Designing a nanobody against ribosomal protein uS10

The target was small ribosomal subunit protein uS10: MQNQRIRIRLKAFDHRLIDQATAEIVETAKRTGAQVRGPIPLPTRKERFTVLISPHVNKDARDQYEIRTHLRLVDIVEPTEKTVDALMRLDLAAGVDVQISLG

The starting nanobody, numbered sequentially rather than by an antibody scheme, was: EVQLVESGGGVVQPGGSLRLSCAASGFTVRDAGVYWYRQAAGIERELIASIKRSGTIYYVDSVKGRFTISRDNSENTMYLQMNSLRAEDTGLYYCAALLVEYGGGIFYFRTYWGQGTLVTVSS

In silico complex, binder last:
């Protein structure tokens, strides 16, 4: 591989899942001899929505729900051939969307 | 188009059993990681059971010994057998699949979600 840097972006609704996936990526890269920069948490995105709770109560009665999207950035510096191979074979849990940019 | 459709939720008494199904289209469940999550009110979605792409099976401690995840590749469907149900198992249950997609020099690990099926455990 002639790439000097691999950029990995992670997105998840569950902070525990994103932290677990991030740790797995970091461990995998280190095992292959690459250097890792990050993980860098990016600002959490929040989306709110409202559900009407009771049809027989005044219309101001509401239940509010929130969806949080957690974001992480990891850079892998000086990846080896084994690094790229290992990243492609990662066995990640669902609930984490990962984008791996090979430069 | 990737789609996941859950079914089998309902109302059940404590100690009872339910079998959830998740029918998949647009991909083969054999080649994907397959997952069940649940969400109670006011709590983030929780992974409760999975079969990773490697074949490794996981259960969260609160469901070990009571729930069984499985898949049927001929029916392209994954299942969650839930036994010895408790009131705290009440929630919205989602199936999910993790797919690997490649395009333009970028690998994507993408999660596709079902719409959810409600399980209520009450006497």
């Amino acid at each position: 591989m002639q790439n000097q840097r691999i950029r990995i972006r992670l997105k998840a609704f569950d902070h525990r899942l994103i932290d677990q996936a991030t740790a797995e990526i970091v461990e995998t890269a280190k095992r292959t001899g690459a250097q890792v920069r990050g993980p860098i948490p990016l600002p959490t995105r929040k989306e709110r929505f409202t559900v009407l709770i009771s049809p027989h109560v005044n219309k101001d009665a509401r239940d509010q729900y929130e969806i949080r999207t957690h974001l992480r950035l990891v850079d892998i510096v000086e990846p080896t051939e084994k690094t790229v191979d290992a990243l492609m074979r990662l066995d990640l849990a669902a609930g984490v969307d990962v984008q791996i940019s090979l430069g | 188009e990737v789609q996941l459709v859950e079914s089998g939720g309902g109302v059940v008494q404590p100690g009872g059993s339910l079998r959830l199904s998740c029918a998949a289209s647009g991909f083969t469940v054999r080649d994907a990681g397959v997952y069940w999550y649940r969400q109670a009110a006011g709590i983030e979605r929780e992974l409760i059971a999975s079969i990773k792409r490697s074949g490794t099976i996981y259960y969260v401690d609160s469901v070990k010994g009571r729930f069984t995840i499985s898949r049927d590749n001929s029916e392209n469907t994954m299942y969650l057998q839930m036994n010895s149900l408790r009131a705290e198992d009440t929630g919205l249950y989602y199936c999910a699949a993790l797919l690997v997609e490649y395009g333009g020099g970028i690998f994507y690990f993408r999660t596709y979600w079902g719409q959810g099926t409600l399980v209520t455990v009450s006497s």

Every structure and outcome here was predicted by computer, and none was tested in the lab.

The first step was Ser54→Tyr/Leu98→Lys. In the starting template, Ser54 in the nanobody's CDR2 loop hydrogen-bonded to target Asp91, and Leu98 in CDR3 rested against target Leu92 and Ala94. The variant underperformed in silico, with no reliable binding pose. Placing a charge against two nonpolar residues may have been costly, though the tyrosine could also have contributed.

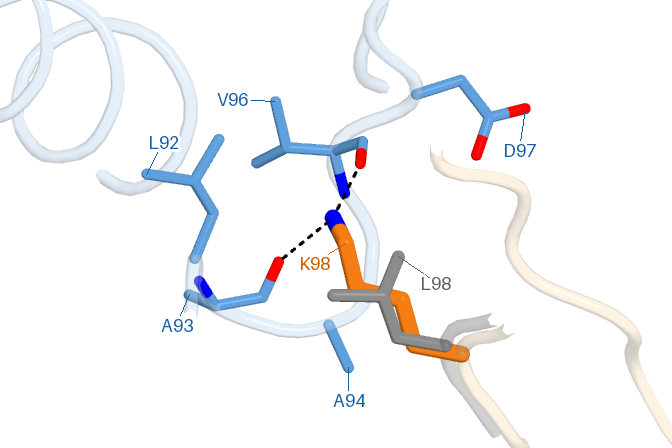
Leu98→Lys, with the old side chain in gray, the new one in orange, and target residues including Leu92 and Ala94 in blue. Dashes in these pictures mark polar contacts in a single prediction; a bond that most other predictions lack is treated as absent in the text.

Next came Tyr35→Lys/Tyr108→Phe. Tyr35 in CDR1 lay against target Ala93 and Ala94 and hydrogen-bonded to the backbone of target Leu92, while Tyr108 in CDR3 touched target Gln99. This pair also underperformed and could not be placed with confidence. Lysine, the more drastic change, was the likelier cause.

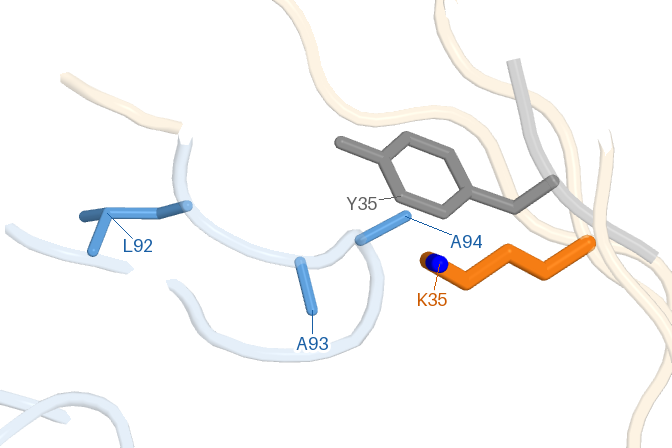
Tyr35→Lys beside target Leu92, Ala93 and Ala94.

Step three made Tyr35→Lys alone, replacing the ring that covered the two target alanines. It underperformed, again without a dependable pose. The lysine was therefore enough to do harm, probably because this small nonpolar patch could not compensate a charged group for the water it would shed.

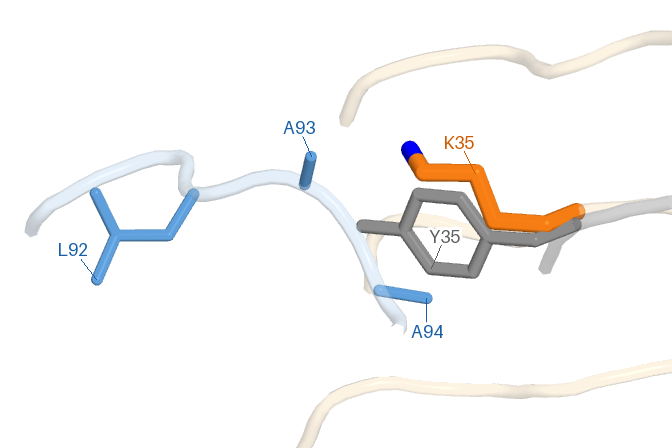
Tyr35→Lys as a single mutation, near target Leu92, Ala93 and Ala94.

Ala96→Leu/Phe109→Leu changed two CDR3 residues. Ala96 only grazed target Ala94, whereas Phe109 nestled among target Leu90, Leu92, Val98 and Ile100 and paired its backbone with that of Val98. The template outperformed this variant, whose pose was uncertain. Leucine may have been too bulky at the first position, too small at the second, or both.

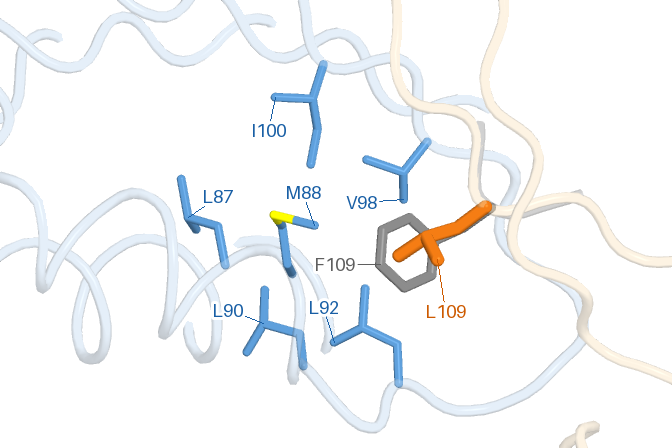
Phe109→Leu among target Leu90, Leu92, Val98 and Ile100.

Step five was Tyr108→Ile/Thr111→Asn. Tyr108 leaned on target Gln99, and Thr111, also in CDR3, touched target Ala94 and Gly95 and hydrogen-bonded to Gly95 and Asp97. The result was about level with the template, which was kept. Ile108 still met Gln99, while Asn111 preserved the hydrogen bonds and added one to the backbone of target Val96. A small polar side chain seemed to suit position 111, although the extra bond brought no evident gain.

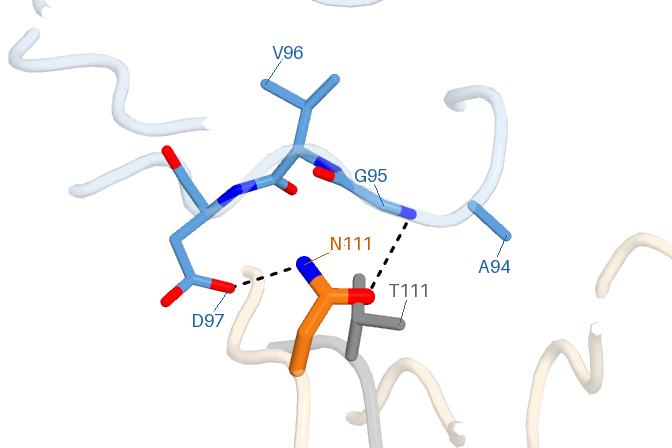
Thr111→Asn alongside target Ala94, Gly95, Val96 and Asp97.

Gly105→Glu/Phe109→Ser altered a CDR3 glycine that bonded backbone to backbone with target Leu102, along with the ring in the target's hydrophobic cluster. It underperformed in silico, and no convincing complex emerged. Small, polar serine would probably leave that cluster uncovered, though the glutamate's effect could not be separated.

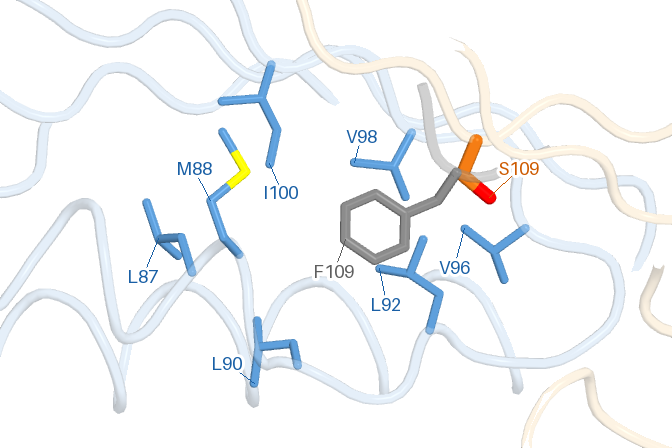
Phe109→Ser with target Leu90, Leu92, Val98 and Ile100.

In step seven the mutations were Arg53→Glu/Phe107→Asp. Arg53 in CDR2 hydrogen-bonded to target Leu90 and Asp91. Phe107 in CDR3 lay across target Met88, Ile100 and Leu102, with a backbone bond to Ile100. The variant underperformed and lacked a trustworthy pose. An acid would be a poor match for that greasy surface, and Glu53 might also have been repelled by target Asp91.

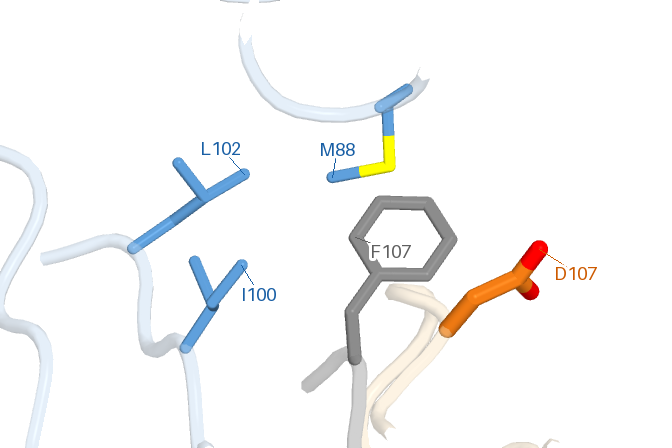
Phe107→Asp facing target Met88, Ile100 and Leu102.

Tyr108→Leu then replaced only the ring beside target Gln99. It performed on a par with the template and was not adopted. Leucine made the same contact, suggesting that neither the aromatic ring nor its hydroxyl was needed.

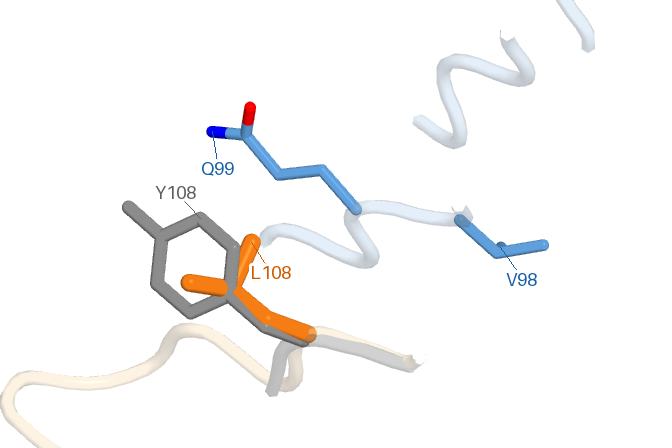
Tyr108→Leu next to target Val98 and Gln99.

Step nine, Tyr35→Lys/Leu98→Gln, changed two side chains that covered the target loop from Leu92 to Ala94. The combination underperformed, leaving the binding mode unresolved. Both mutations put polar groups on a nonpolar patch, but because Lys35 had already hurt on its own, this said little about glutamine.

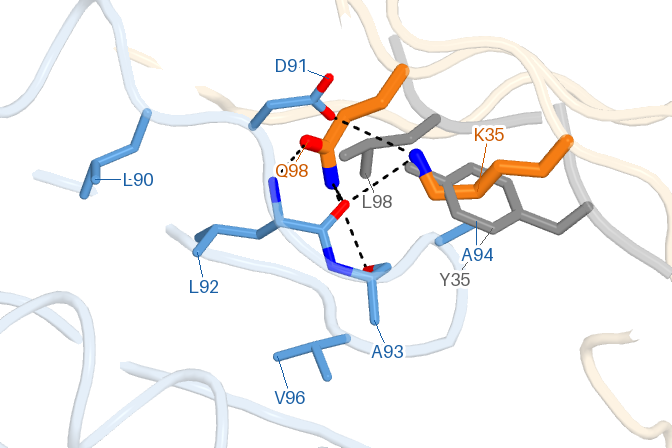
Tyr35→Lys/Leu98→Gln around target Leu92, Ala93 and Ala94.

Phe107→Leu/Thr111→Lys followed, replacing the ring on target Met88, Ile100 and Leu102 and the threonine bonded to target Gly95 and Asp97. The template outperformed it, and its contacts could not be reliably assigned. Leucine kept position 107 hydrophobic, so the long lysine may have disrupted the close hydrogen bonding at 111. A poor fit of leucine's shape was also possible.

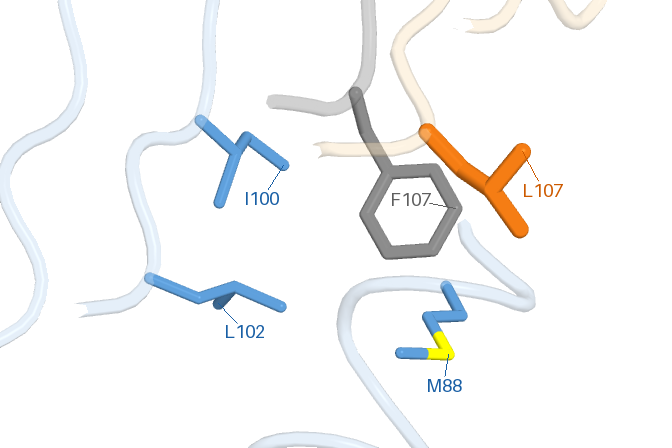
Phe107→Leu laid onto the template's pose, with target Met88, Ile100 and Leu102.

Step eleven was the single mutation Phe109→Val, at the ring surrounded by target Leu90, Leu92, Val98 and Ile100. It underperformed in silico and gave no credible pose. Hydrophobicity alone was apparently not enough here, and valine probably fell short of the space that phenylalanine filled.

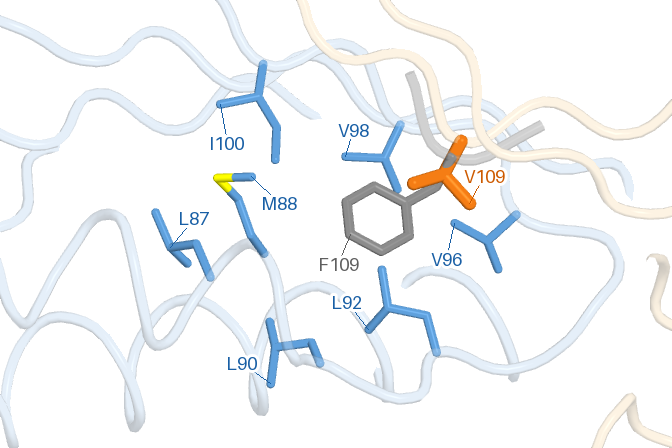
Phe109→Val amid target Leu90, Leu92, Val98 and Ile100.

Lys52→Ser/Gly105→Phe changed a CDR2 lysine resting on target Asp91 and the glycine paired with target Leu102. The variant roughly matched the template, which stayed in place. Ser52 only brushed Asp91, and Phe105 kept the backbone bond. Position 105 seemed to have room for bulk, plausibly because its contact ran through the main chain.

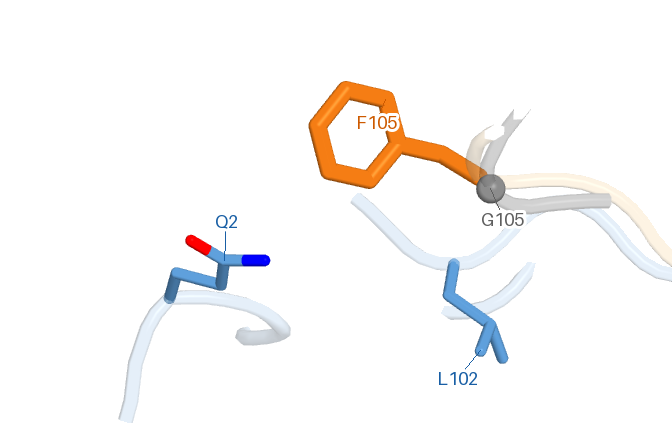
Gly105→Phe near target Gln2 and Leu102.

Step thirteen combined Arg53→Gln/Arg110→Asn. Arg53 bonded to target Leu90 and Asp91, while Arg110 in CDR3 made only glancing contact with target Asp97. This design underperformed, with no well-defined pose. Removing positive charges near two target aspartates may have weakened the predicted attraction, but neither mutation was tried alone.

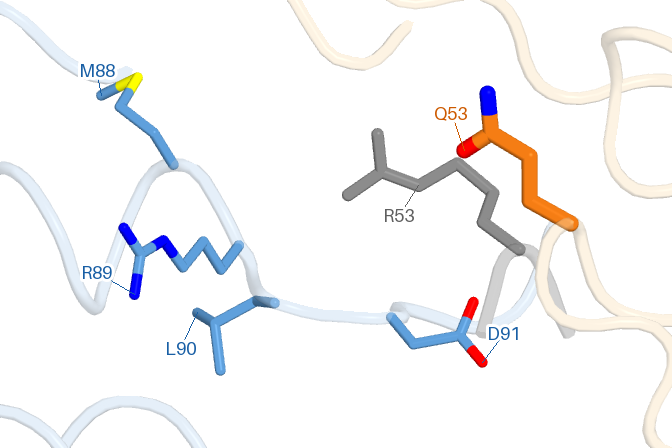
Arg53→Gln by target Met88, Arg89, Leu90 and Asp91.

Then came Tyr35→Leu/Ser54→Arg. Tyr35 covered target Ala93 and Ala94 and bonded to the Leu92 backbone, and Ser54 hydrogen-bonded to target Asp91. The variant outperformed the template in silico by a wide margin and replaced it. Leu35 sat against Ala94 without the tyrosine's hydrogen bond, while Arg54 kept its backbone bond to Asp91 and lay against that residue. A compact nonpolar group on the alanine and a positive charge near the aspartate were both plausible benefits, and the credit could not be divided.

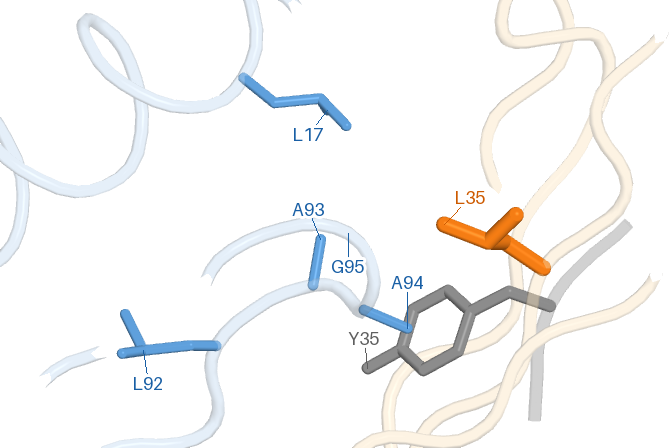
Tyr35→Leu with target Leu17 and the loop from Leu92 to Gly95.

On the new template, step fifteen made Arg53→His/Phe107→Arg. Here Arg53 bonded through its backbone to target Asp91, and Phe107 touched target Met88 and Ile100. The variant underperformed badly and could not be positioned reliably. As in step seven, a charge at 107 probably suited the nonpolar surface poorly, though both steps also removed Arg53.

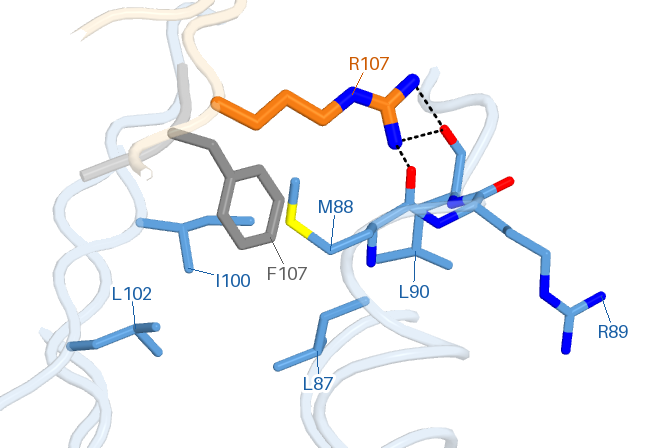
Phe107→Arg opposite target Met88, Ile100 and Leu102.

Phe107→Trp/Thr111→Tyr enlarged both the ring on target Met88 and Ile100 and the threonine that now bonded to target Gly95, Val96 and Asp97. The template far outperformed this design, for which no firm pose was found. Either large side chain could have crowded the interface and pushed CDR3 away from its backbone partners.

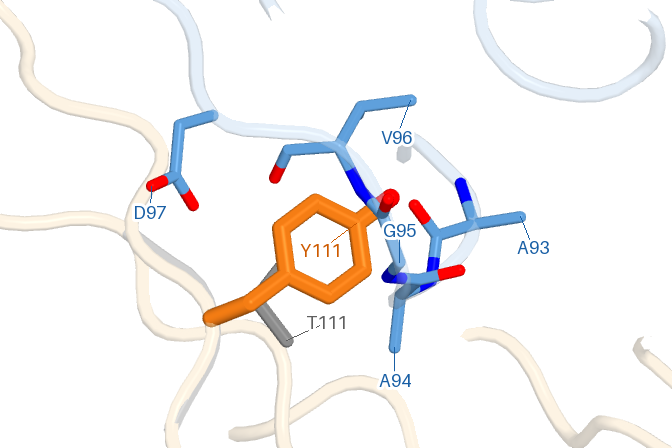
Thr111→Tyr laid onto the template's pose, beside target Gly95, Val96 and Asp97.

Step seventeen was Tyr108→Val/Phe109→Ile, at the neighbor of target Gln99 and the ring among target Leu90, Leu92, Val98 and Ile100. It underperformed heavily, with its placement in doubt. Since position 108 had tolerated other aliphatic residues, losing Phe109 was the likelier explanation.

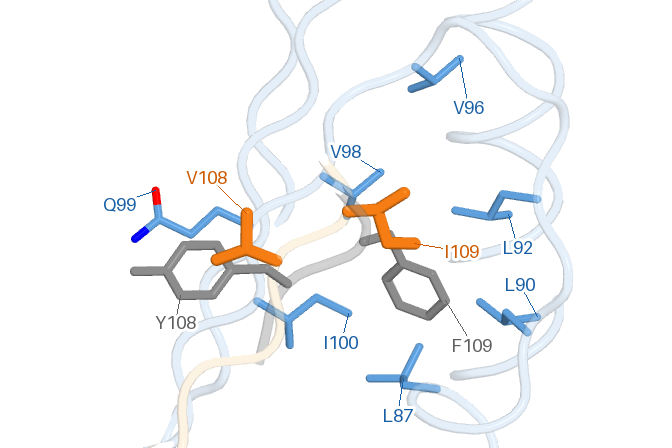
Tyr108→Val/Phe109→Ile with target Leu90, Leu92, Val98, Gln99 and Ile100.

Gly105→Leu/Tyr108→Thr changed the glycine paired with target Leu102 and the tyrosine on target Gln99. This pair outperformed the template and was carried forward. Leu105 retained the backbone bond, Thr108 only skimmed target Val98 and Gln99, and binder Thr111 lost its side-chain bond to target Asp97. The contacts did not explain the gain. One possibility was that replacing a flexible glycine and adding a strand-favoring threonine steadied CDR3 in its extended shape.

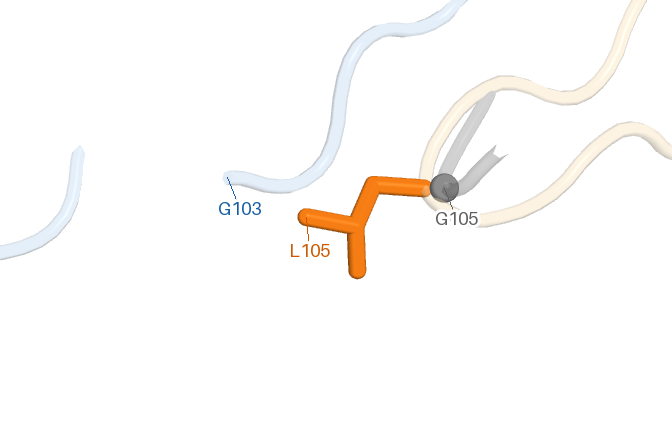
Gly105→Leu near target Gly103.

Step nineteen made Phe107→Ile alone. In the current template, the ring contacted target Leu87, Met88, Ile100 and Leu102. The mutant outperformed it in silico and became the template. Ile107 gave up Leu87 but kept the other contacts and the backbone bond to Ile100, and binder Tyr102 gained a hydrogen bond to the backbone of target Met88. Isoleucine's branched, strand-favoring shape may have covered the patch while letting the neighboring loop settle closer.

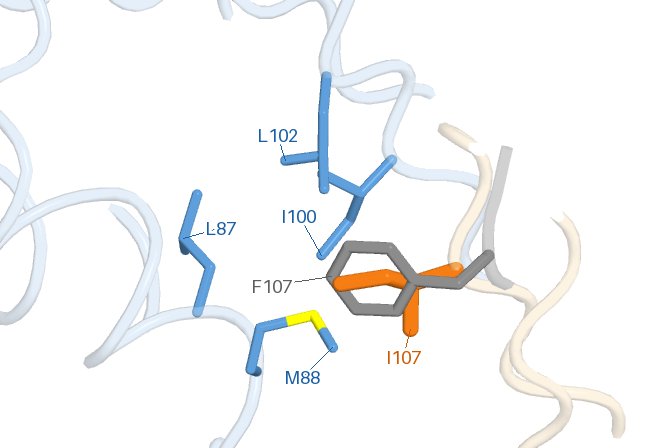
Phe107→Ile against target Leu87, Met88, Ile100 and Leu102.

That design, carrying Tyr35→Leu/Ser54→Arg/Gly105→Leu/Phe107→Ile/Tyr108→Thr, was the best overall. It far outperformed the starting nanobody in silico, and its interface was predicted with confidence.

Its sequence was: EVQLVESGGGVVQPGGSLRLSCAASGFTVRDAGVLWYRQAAGIERELIASIKRRGTIYYVDSVKGRFTISRDNSENTMYLQMNSLRAEDTGLYYCAALLVEYGGLIITFRTYWGQGTLVTVSS

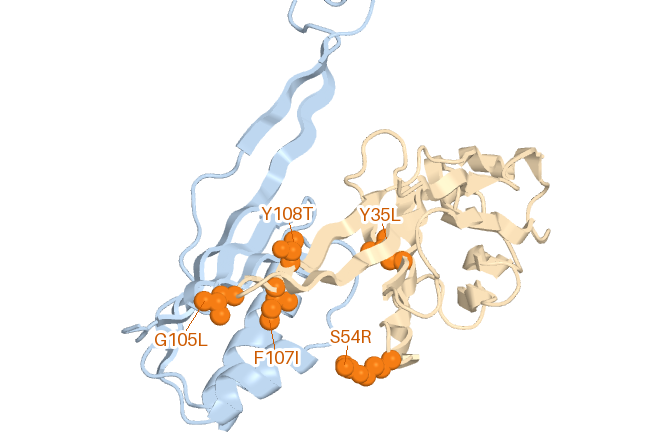
The final complex, with the target in pale blue, the nanobody in pale orange and the mutated side chains as orange spheres.

Against this target, the predictions favored a CDR3 running along the target's C-terminal strand, with backbone hydrogen bonds from binder positions 105, 107 and 109 to target Leu102, Ile100 and Val98. Phenylalanine was preferred at 109, where every design with a smaller residue underperformed. Isoleucine did best at 107, while leucine, tryptophan and charged residues there appeared only in pairs that lost ground. Positions 105 and 108 were more permissive, with leucine and threonine the favored combination.

Along the target loop from Leu90 to Val96, the predictions favored nonpolar leucines at binder positions 35 and 98 over target Ala94, and a small hydrogen-bonding residue, threonine or asparagine, at binder position 111. The best design surrounded target Asp91 with basic residues at 52, 53 and 54, although Lys52 had seemed replaceable. The clearest things to avoid were lysine at 35 and shrinking Phe109. Paired mutations also argued, less firmly, against polar residues at 98, long or bulky ones at 111, charge at 107 and giving up Arg53.